Side-chain substitutions in a nanobody designed against a dirigent protein

The target was a dirigent protein from Eleusine coracana subsp. coracana.

Target sequence: MAYYAIAPLLCMLVQRELYMHLYMHQIVTEPNLNQGGVVGPPNPNGFGSTFVTNWLLANGPDPNATLIGRAEGILMKTSQANLDHWYSSMNFVFKDTRFSGSTLKVMGSVPQNGEMSIIGGTGQFVMAQGVVEHTIFNQDGHSRIYELNVHAFYTPMASSMVSDLLYT

Starting nanobody, numbered sequentially along the chain: DVQLVESGGGVVQPGGSLRLSCVASGYYVTQANHGWYRQAPGKEREKVAHIAVFGNTEYADSAKGRFTISRDESKNTVYLQMNSLRPEDTAAYYCRAVNLFTRETYWGQGTLVTVSS

Predicted complex (target, then binder):
Amino acid sequence: MAYYAIAPLLCMLVQRELYMHLYMHQIVTEPNLNQGGVVGPPNPNGFGSTFVTNWLLANGPDPNATLIGRAEGILMKTSQANLDHWYSSMNFVFKDTRFSGSTLKVMGSVPQNGEMSIIGGTGQFVMAQGVVEHTIFNQDGHSRIYELNVHAFYTPMASSMVSDLLYT
Amino acid sequence: DVQLVESGGGVVQPGGSLRLSCVASGYYVTQANHGWYRQAPGKEREKVAHIAVFGNTEYADSAKGRFTISRDESKNTVYLQMNSLRPEDTAAYYCRAVNLFTRETYWGQGTLVTVSS
């Protein structure tokens, strides 16, 4: 009987949904600066500017909100026409007890209200896909706080099912 | 070398307007956060306005609704538009830059603003 061959197909058909309401904190000055410039532009319009990010993902907009994770990645100015338009590629690295160590791979543009794409994941979020809707909740000279609605589909694989497959 | 040169100060009547300019050389304004600070005689220097590389702005309570910070990348210049000026705005005004790629801080020499009848 091909029980072990059927198990991988059944696992791949069992999708989970994740809905999360988060706040992403971009801090652009001290204290708690959480991004760093690594490539400055060769021109005055800023095209090509590159930053690395370690932005806070929290359950609220306040500085003392509960840590959920970090948005770790890159931010590049890839538009020559819109000077406040940044390409973003980040790992949402979860640090909460439910998903600690798992990541969502999130790609899109900031800061304009819109959507970013979930193009993958690791750990519990293997095969993840979905969207992250973002809007500017608040901003000042110190920070830009994004309100996020995360909607992901993913297919967690139990290690026992994977182990059973390896013995066929 | 990095240099910030302020201009546009002067004497103006209460209710009047001035535009301060901060011309940068030795870096691009798109590489730095910028602020305007002021210092009246006998007082500590205080932040008036700030603009980040990413365009987000902030103002002191005393400046909100009256002052606007902006930048012109083509002229490598940061501006402070000051409207509805009051005698309490009388001070030396300084431009500050913090370059996000070198981590260096720069100040201009200052420009005087006097608001009096």
């Amino acid at each position: 009987m091909a029980y072990y061959a059927i198990a991988p197909l059944l696992c791949m058909l069992v999708q989970r949904e994740l809905y999360m309401h988060l706040y992403m904190h971009q801090i652009v000055t001290e204290p708690n600066l959480n991004q760093g410039g690594v490539v400055g532009p060769p021109n005055p319009n800023g095209f090509g500017s590159t930053f690395v990010t370690n932005w806070l993902l929290a359950n609220g907009p306040d500085p003392n909100a509960t840590l959920i994770g970090r948005a770790e990645g890159i931010l590049m100015k890839t538009s020559q026409a819109n000077l406040d338009h940044w390409y973003s590629s980040m790992n949402f690295v979860f640090k909460d007890t439910r998903f600690s160590g798992s990541t969502l791979k999130v790609m899109g543009s900031v800061p304009q209200n819109g959507e970013m794409s979930i193009i993958g994941g690791t750990g519990q979020f293997v095969m993840a896909q979905g969207v992250v809707e973002h809007t500017i909740f608040n901003q000042d000279g110190h920070s830009r706080i994004y309100e996020l609605n995360v909607h992901a589909f993913y297919t967690p694989m139990a290690s026992s099912m994977v182990s059973d497959l390896l013995y066929t | 070398d990095v240099q910030l040169v302020e201009s546009g100060g002067g004497v103006v009547q209460p209710g009047g307007s001035l535009r301060l300019s901060c011309v940068a050389s030795g870096y691009y304004v798109t590489q730095a956060n910028h602020g305007w600070y002021r210092q009246a005689p006998g007082k500590e220097r205080e932040k008036v306005a700030h603009i980040a590389v990413f365009g987000n702005t902030e103002y002191a309570d005393s400046a909100k609704g009256r002052f606007t910070i902006s930048r012109d990348e083509s002229k490598n210049t940061v501006y402070l538009q000051m409207n509805s000026l009051r005698p309490e705005d009388t001070a030396a005004y300084y431009c500050r830059a913090v370059n996000l790629f070198t981590r260096e801080t720069y100040w201009g020499q200052g420009t005087l603003v006097t608001v009096s009848s």

All structures and binding outcomes described here were computed, and none was measured.

The first candidate carried F101L in CDR3, where the binder's Phe101 lay against target residues Gly37 through Gly40 and Phe51. The substitution was expected to weaken the complex, so the starting design remained the parent, the best design so far. No reliable binding pose emerged. Leucine is also hydrophobic, but probably could not cover this glycine-rich surface as a flat ring did.

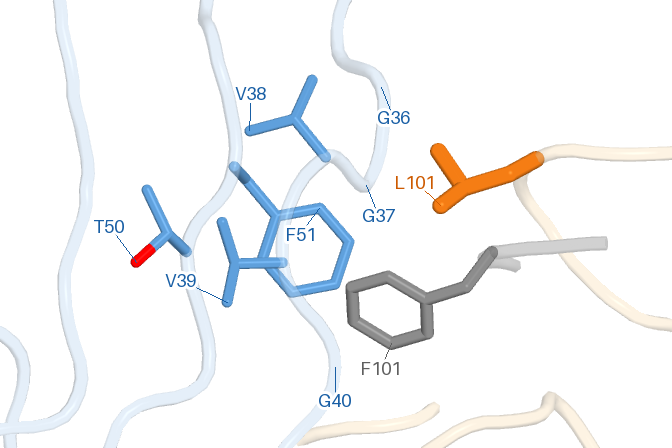
F101L overlaid on the parent's pose near target Gly37 to Gly40 and Phe51, with the old side chain gray, the new one orange and target residues blue. Only one of the repeated predictions is pictured each time, with dashes for its possible hydrogen bonds; the text goes by what most predictions agree on, which may be fewer bonds.

The binder was next altered by L100I at the neighboring Leu100, which rested on the target's Phe51. Its predicted grip loosened, and the parent was kept. The variant could not be placed with confidence. Isoleucine matches leucine in size but branches at the beta carbon, closer to the backbone, which may have suited this loop poorly.

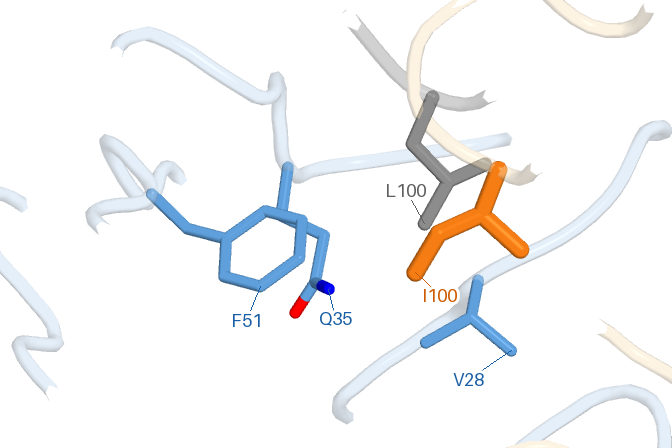
L100I beside target Val28, Gln35 and Phe51.

T57F changed Thr57 in CDR2, whose main chain was hydrogen-bonded to that of the target's Gly141. The variant's predicted affinity came out far ahead, and it became the parent. Phe57 kept the same bond and added no contact, while the binder's Glu58 ceased to pack on Gly141. These contacts did not account for the gain.

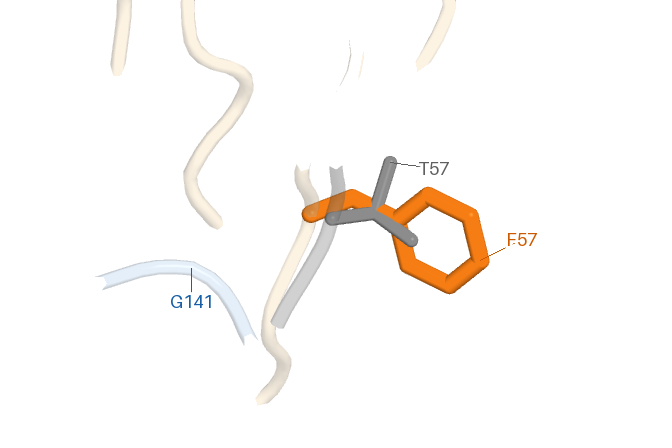
T57F beside target Gly141.

F101I returned to Phe101, which in the new parent also reached the target's Pro41. The substitution was expected to weaken the complex and was dropped. Ile101 still met target Gly37, Val38 and Val39, but not Gly40, Pro41 or Phe51. A new hydrogen bond from the binder's Tyr28 to the target's Pro42 backbone apparently could not make up for the ring's lost reach.

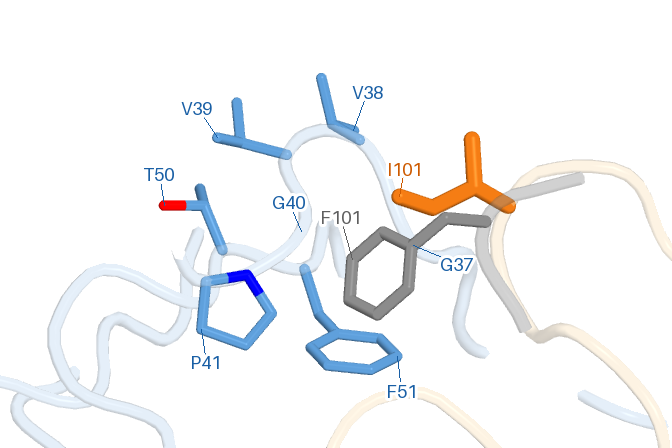
F101I beside target Gly37 to Pro41 and Phe51.

N33L replaced Asn33 in CDR1, which was hydrogen-bonded to the backbone of the target's Val28. The modelled grip loosened greatly, and the parent stood. The prediction gave no dependable pose. Leucine resembles asparagine in shape but has no amide, so the loss of that polar link was the likely cause.

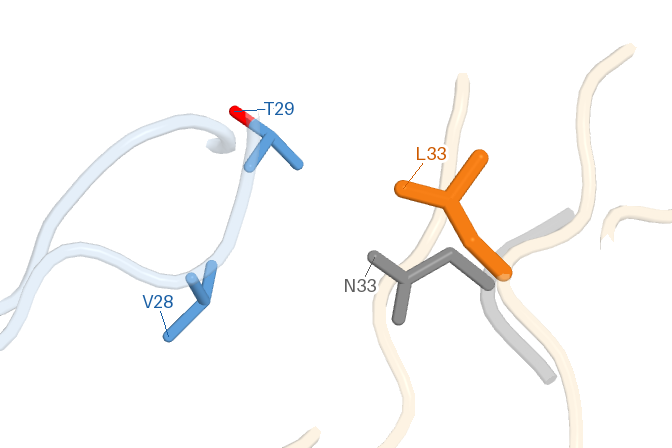
N33L beside target Val28 and Thr29.

E58D shortened Glu58 in CDR2, whose negative charge sat near that of the target's Asp140. Set against the parent, this candidate came out ahead in computed affinity and took its place. Asp58 remained near the like charge, but packed on Gly141 and hydrogen-bonded to its backbone, while the binder's Asn56 gave up contacts with Gly141 and Arg144. The shorter side chain may have fitted this target loop more closely.

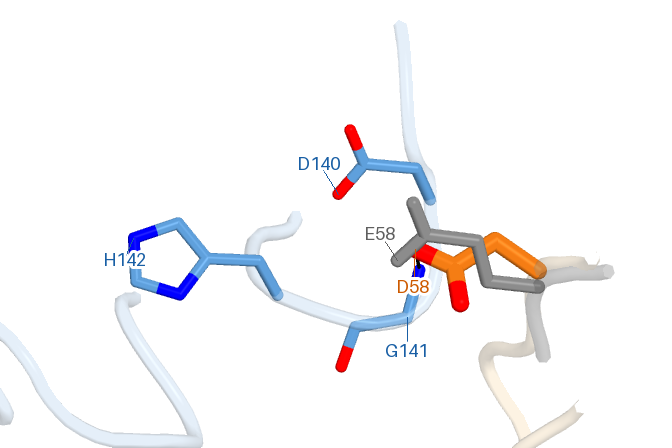
E58D beside target Asp140, Gly141 and His142.

F54Y added a hydroxyl to Phe54 in CDR2. This residue nestled among the target's Gln35, Phe51, Leu75 and Trp86, with a main-chain hydrogen bond to Arg144. The substitution was predicted to weaken the complex severely and was not kept. No convincing pose was found. The largely hydrophobic pocket probably lacked either room or a bonding partner for the hydroxyl.

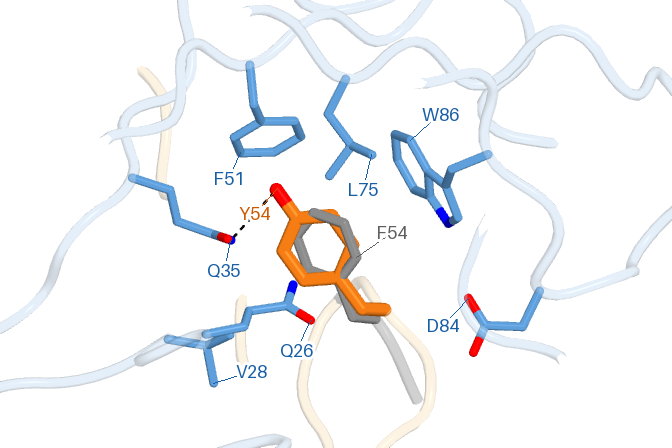
F54Y among target Gln35, Phe51, Leu75 and Trp86.

T30G removed the side chain of Thr30 in CDR1, which hydrogen-bonded to the target's Pro44 backbone and touched Asn45 and Gly46. The predicted hold became much looser, leaving the parent in place. The variant's position on the target was uncertain. Glycine offers no hydroxyl and makes a loop more flexible, and either effect could have contributed.

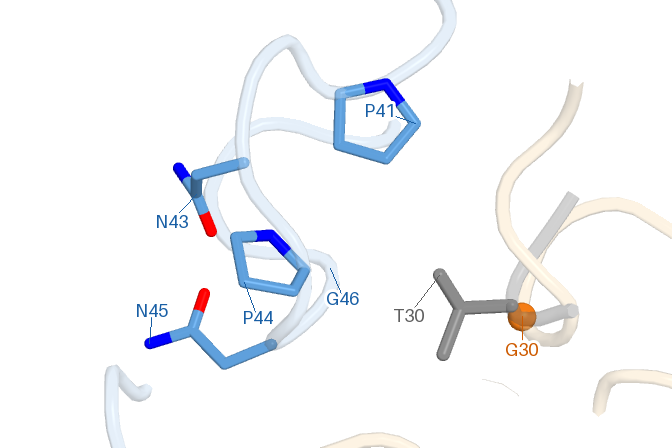
T30G beside target Pro44, Asn45 and Gly46.

Y28I exchanged the binder's Tyr28 in CDR1, which lay along target Pro42, Asn43 and Pro44 and hydrogen-bonded to the Pro42 backbone. The variant fell behind the parent in predicted affinity and was set aside. Ile28 touched the same residues without the bond. That bond came and went among the models, so the loss of an aromatic face, which stacks well on proline, may have mattered as much.

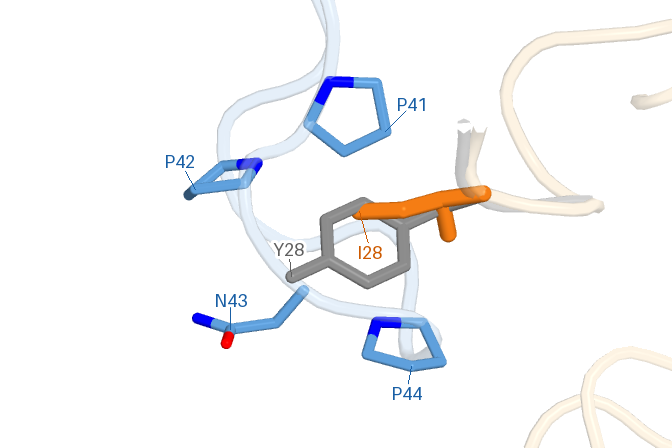
Y28I beside target Pro41 to Pro44.

L100Q put a polar residue in place of Leu100, the CDR3 contact with target Phe51. It was expected to strengthen the complex and was carried forward. Gln100 still packed on Phe51 and gained a hydrogen bond between its main chain and that of target Gly37. The binder's Gln31 also bonded to the target's Gly40 backbone, although some packing on Pro41 and Gly46 was lost. Unlike isoleucine, glutamine has no beta branch, and its flexibility may have let the loop settle against the target strand.

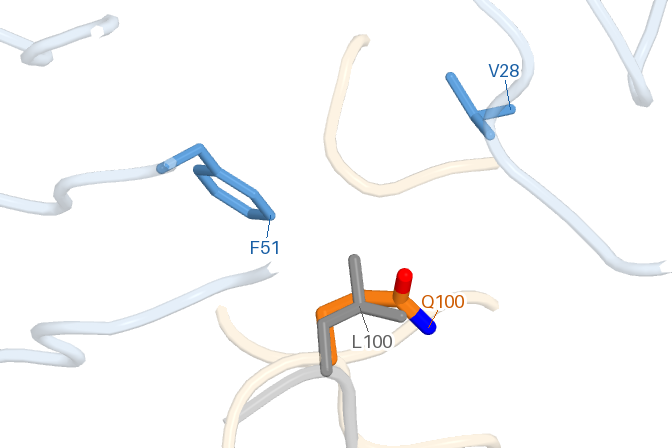
L100Q beside target Val28 and Phe51.

V29I enlarged the binder's Val29, a CDR1 residue with no consistent target contact. The modelled grip stayed about as it was, and the parent was retained. Ile29 made no lasting contact either, so the added carbon presumably had little bearing on the interface.

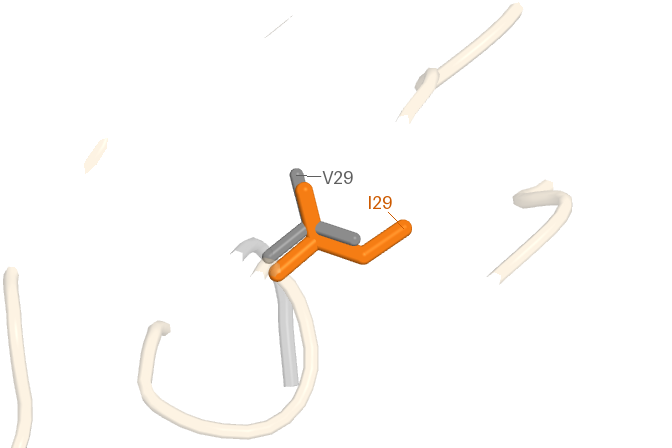
V29I, with no target residue near enough to be drawn.

T30D placed a charge at Thr30, which still bonded to the target's Pro44 backbone and packed on Asn45. The candidate's predicted affinity came out far behind, and it was discarded. Asp30 bonded to the Gly46 backbone instead, and the binder's Gln31 traded its Gly40 bond for packing on Pro41. Neither charged aspartate nor glycine has a side chain that can donate a hydrogen bond to a proline carbonyl, which could explain both results at this position.

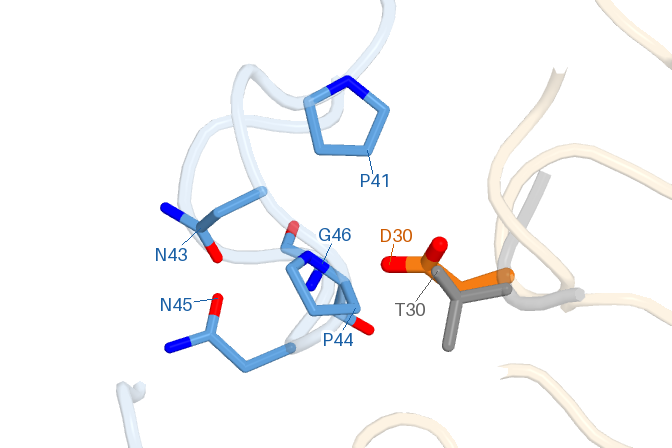
T30D beside target Pro44, Asn45 and Gly46.

F101Q substituted an amide for the Phe101 ring, which covered target Gly37 through Gly40 and Phe51. The complex was expected to be much weaker, and the parent was unchanged. Gln101 reached only Gly37, Val38 and Val39. CDR1 gained contacts with target Pro41, Pro42 and Gly46 but lost the bond to Gly40. Together with the leucine and isoleucine variants, this suggested a need for a broad aromatic surface.

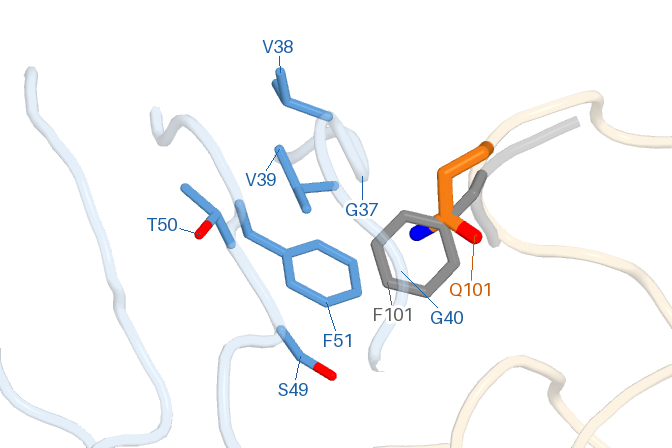
F101Q beside target Gly37 to Gly40 and Phe51.

V53P altered Val53 in CDR2, which leaned on the target's Phe51 and Trp86. The computed grip slackened sharply, so valine stayed. No trustworthy pose was obtained. Proline restricts the backbone and removes its amide hydrogen, and it may have distorted the loop that held the adjacent Phe54 in its pocket.

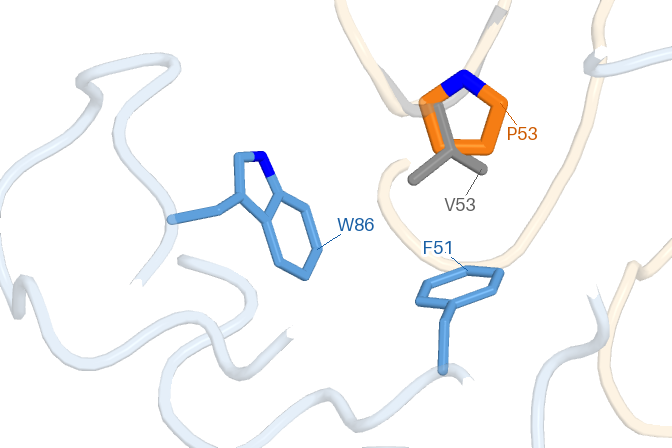
V53P beside target Phe51 and Trp86.

D58E restored glutamate at Asp58, which packed on target Asp140 and Gly141 and bonded to the Gly141 backbone. In predicted affinity the variant trailed the parent, and aspartate was retained. Glu58 made the same contacts, so they did not explain the difference. Elsewhere, the binder's Gln31 lost its Gly40 bond and, along with Phe101, packed on Pro41. The preference for aspartate had now appeared in both directions.

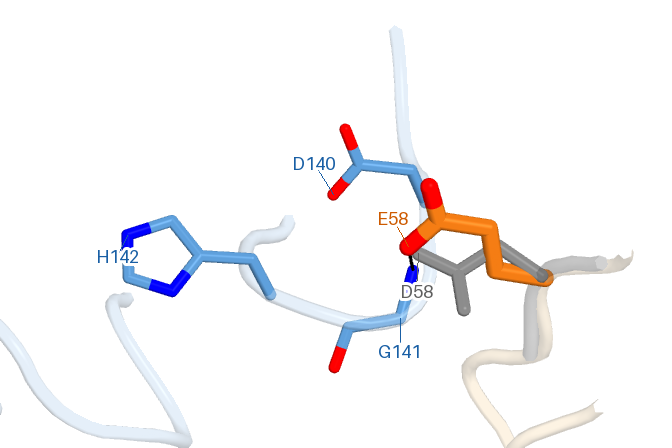
D58E beside target Asp140, Gly141 and His142.

N56Y enlarged Asn56 in CDR2, which touched target Gln139 and Asp140 and hydrogen-bonded to the Asp140 backbone. The substitution was expected to weaken the complex and was not adopted. Tyr56 bonded to Gln26 and Arg144 and packed widely, including on Val28, Gly141 and Ser143. However, the Asp140 bond disappeared, as did the bonds from the binder's Phe54 to Arg144 and from Gln31 to Gly40. The bulky ring seemed to gain its contacts at the expense of more useful ones.

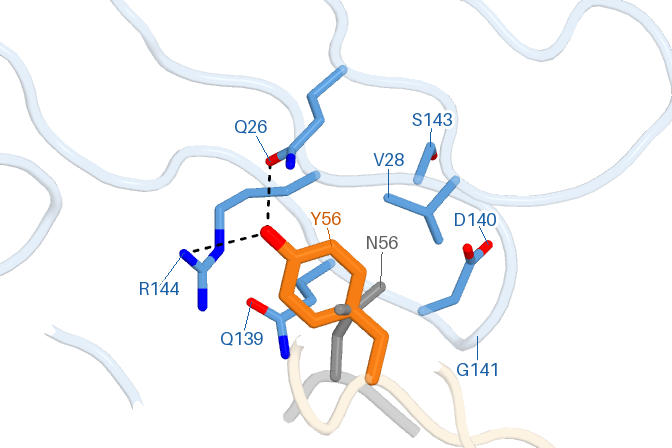
N56Y among target Gln26, Val28, Gln139 to Gly141, Ser143 and Arg144.

The best design overall carried T57F/E58D/L100Q. It had a confidently modelled interface and was predicted to bind far better than the starting nanobody.

Final sequence: DVQLVESGGGVVQPGGSLRLSCVASGYYVTQANHGWYRQAPGKEREKVAHIAVFGNFDYADSAKGRFTISRDESKNTVYLQMNSLRPEDTAAYYCRAVNQFTRETYWGQGTLVTVSS

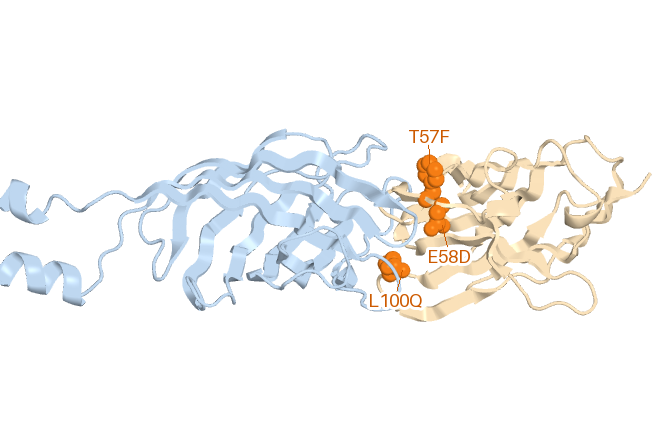
The final complex, with the target pale blue, the binder pale orange and the side chains at 57, 58 and 100 as orange spheres.

Against this target, the predictions favored a binder with phenylalanine at 54, in the pocket around target Leu75 and Trp86, and at 101, across target Gly37 to Gly40. Both rings met the target's Phe51, as did the binder's Val53. Around them, the models preferred Tyr28 along the target's proline-rich loop and small polar residues that bonded to the target backbone: Thr30 to Pro44, Asn33 to Val28, Asn56 to Asp140 and Asp58 to Gly141. They also favored flexible glutamine at binder position 100 and phenylalanine at 57, although the reason for the latter remained unclear.

The predictions argued against a hydroxyl on the ring at binder position 54, nonaromatic replacements at 28 or 101, isoleucine at 100, proline at 53 and extra bulk at 56 or 58. They also disfavored side chains at 30 or 33 that could not donate a hydrogen bond to the target's backbone.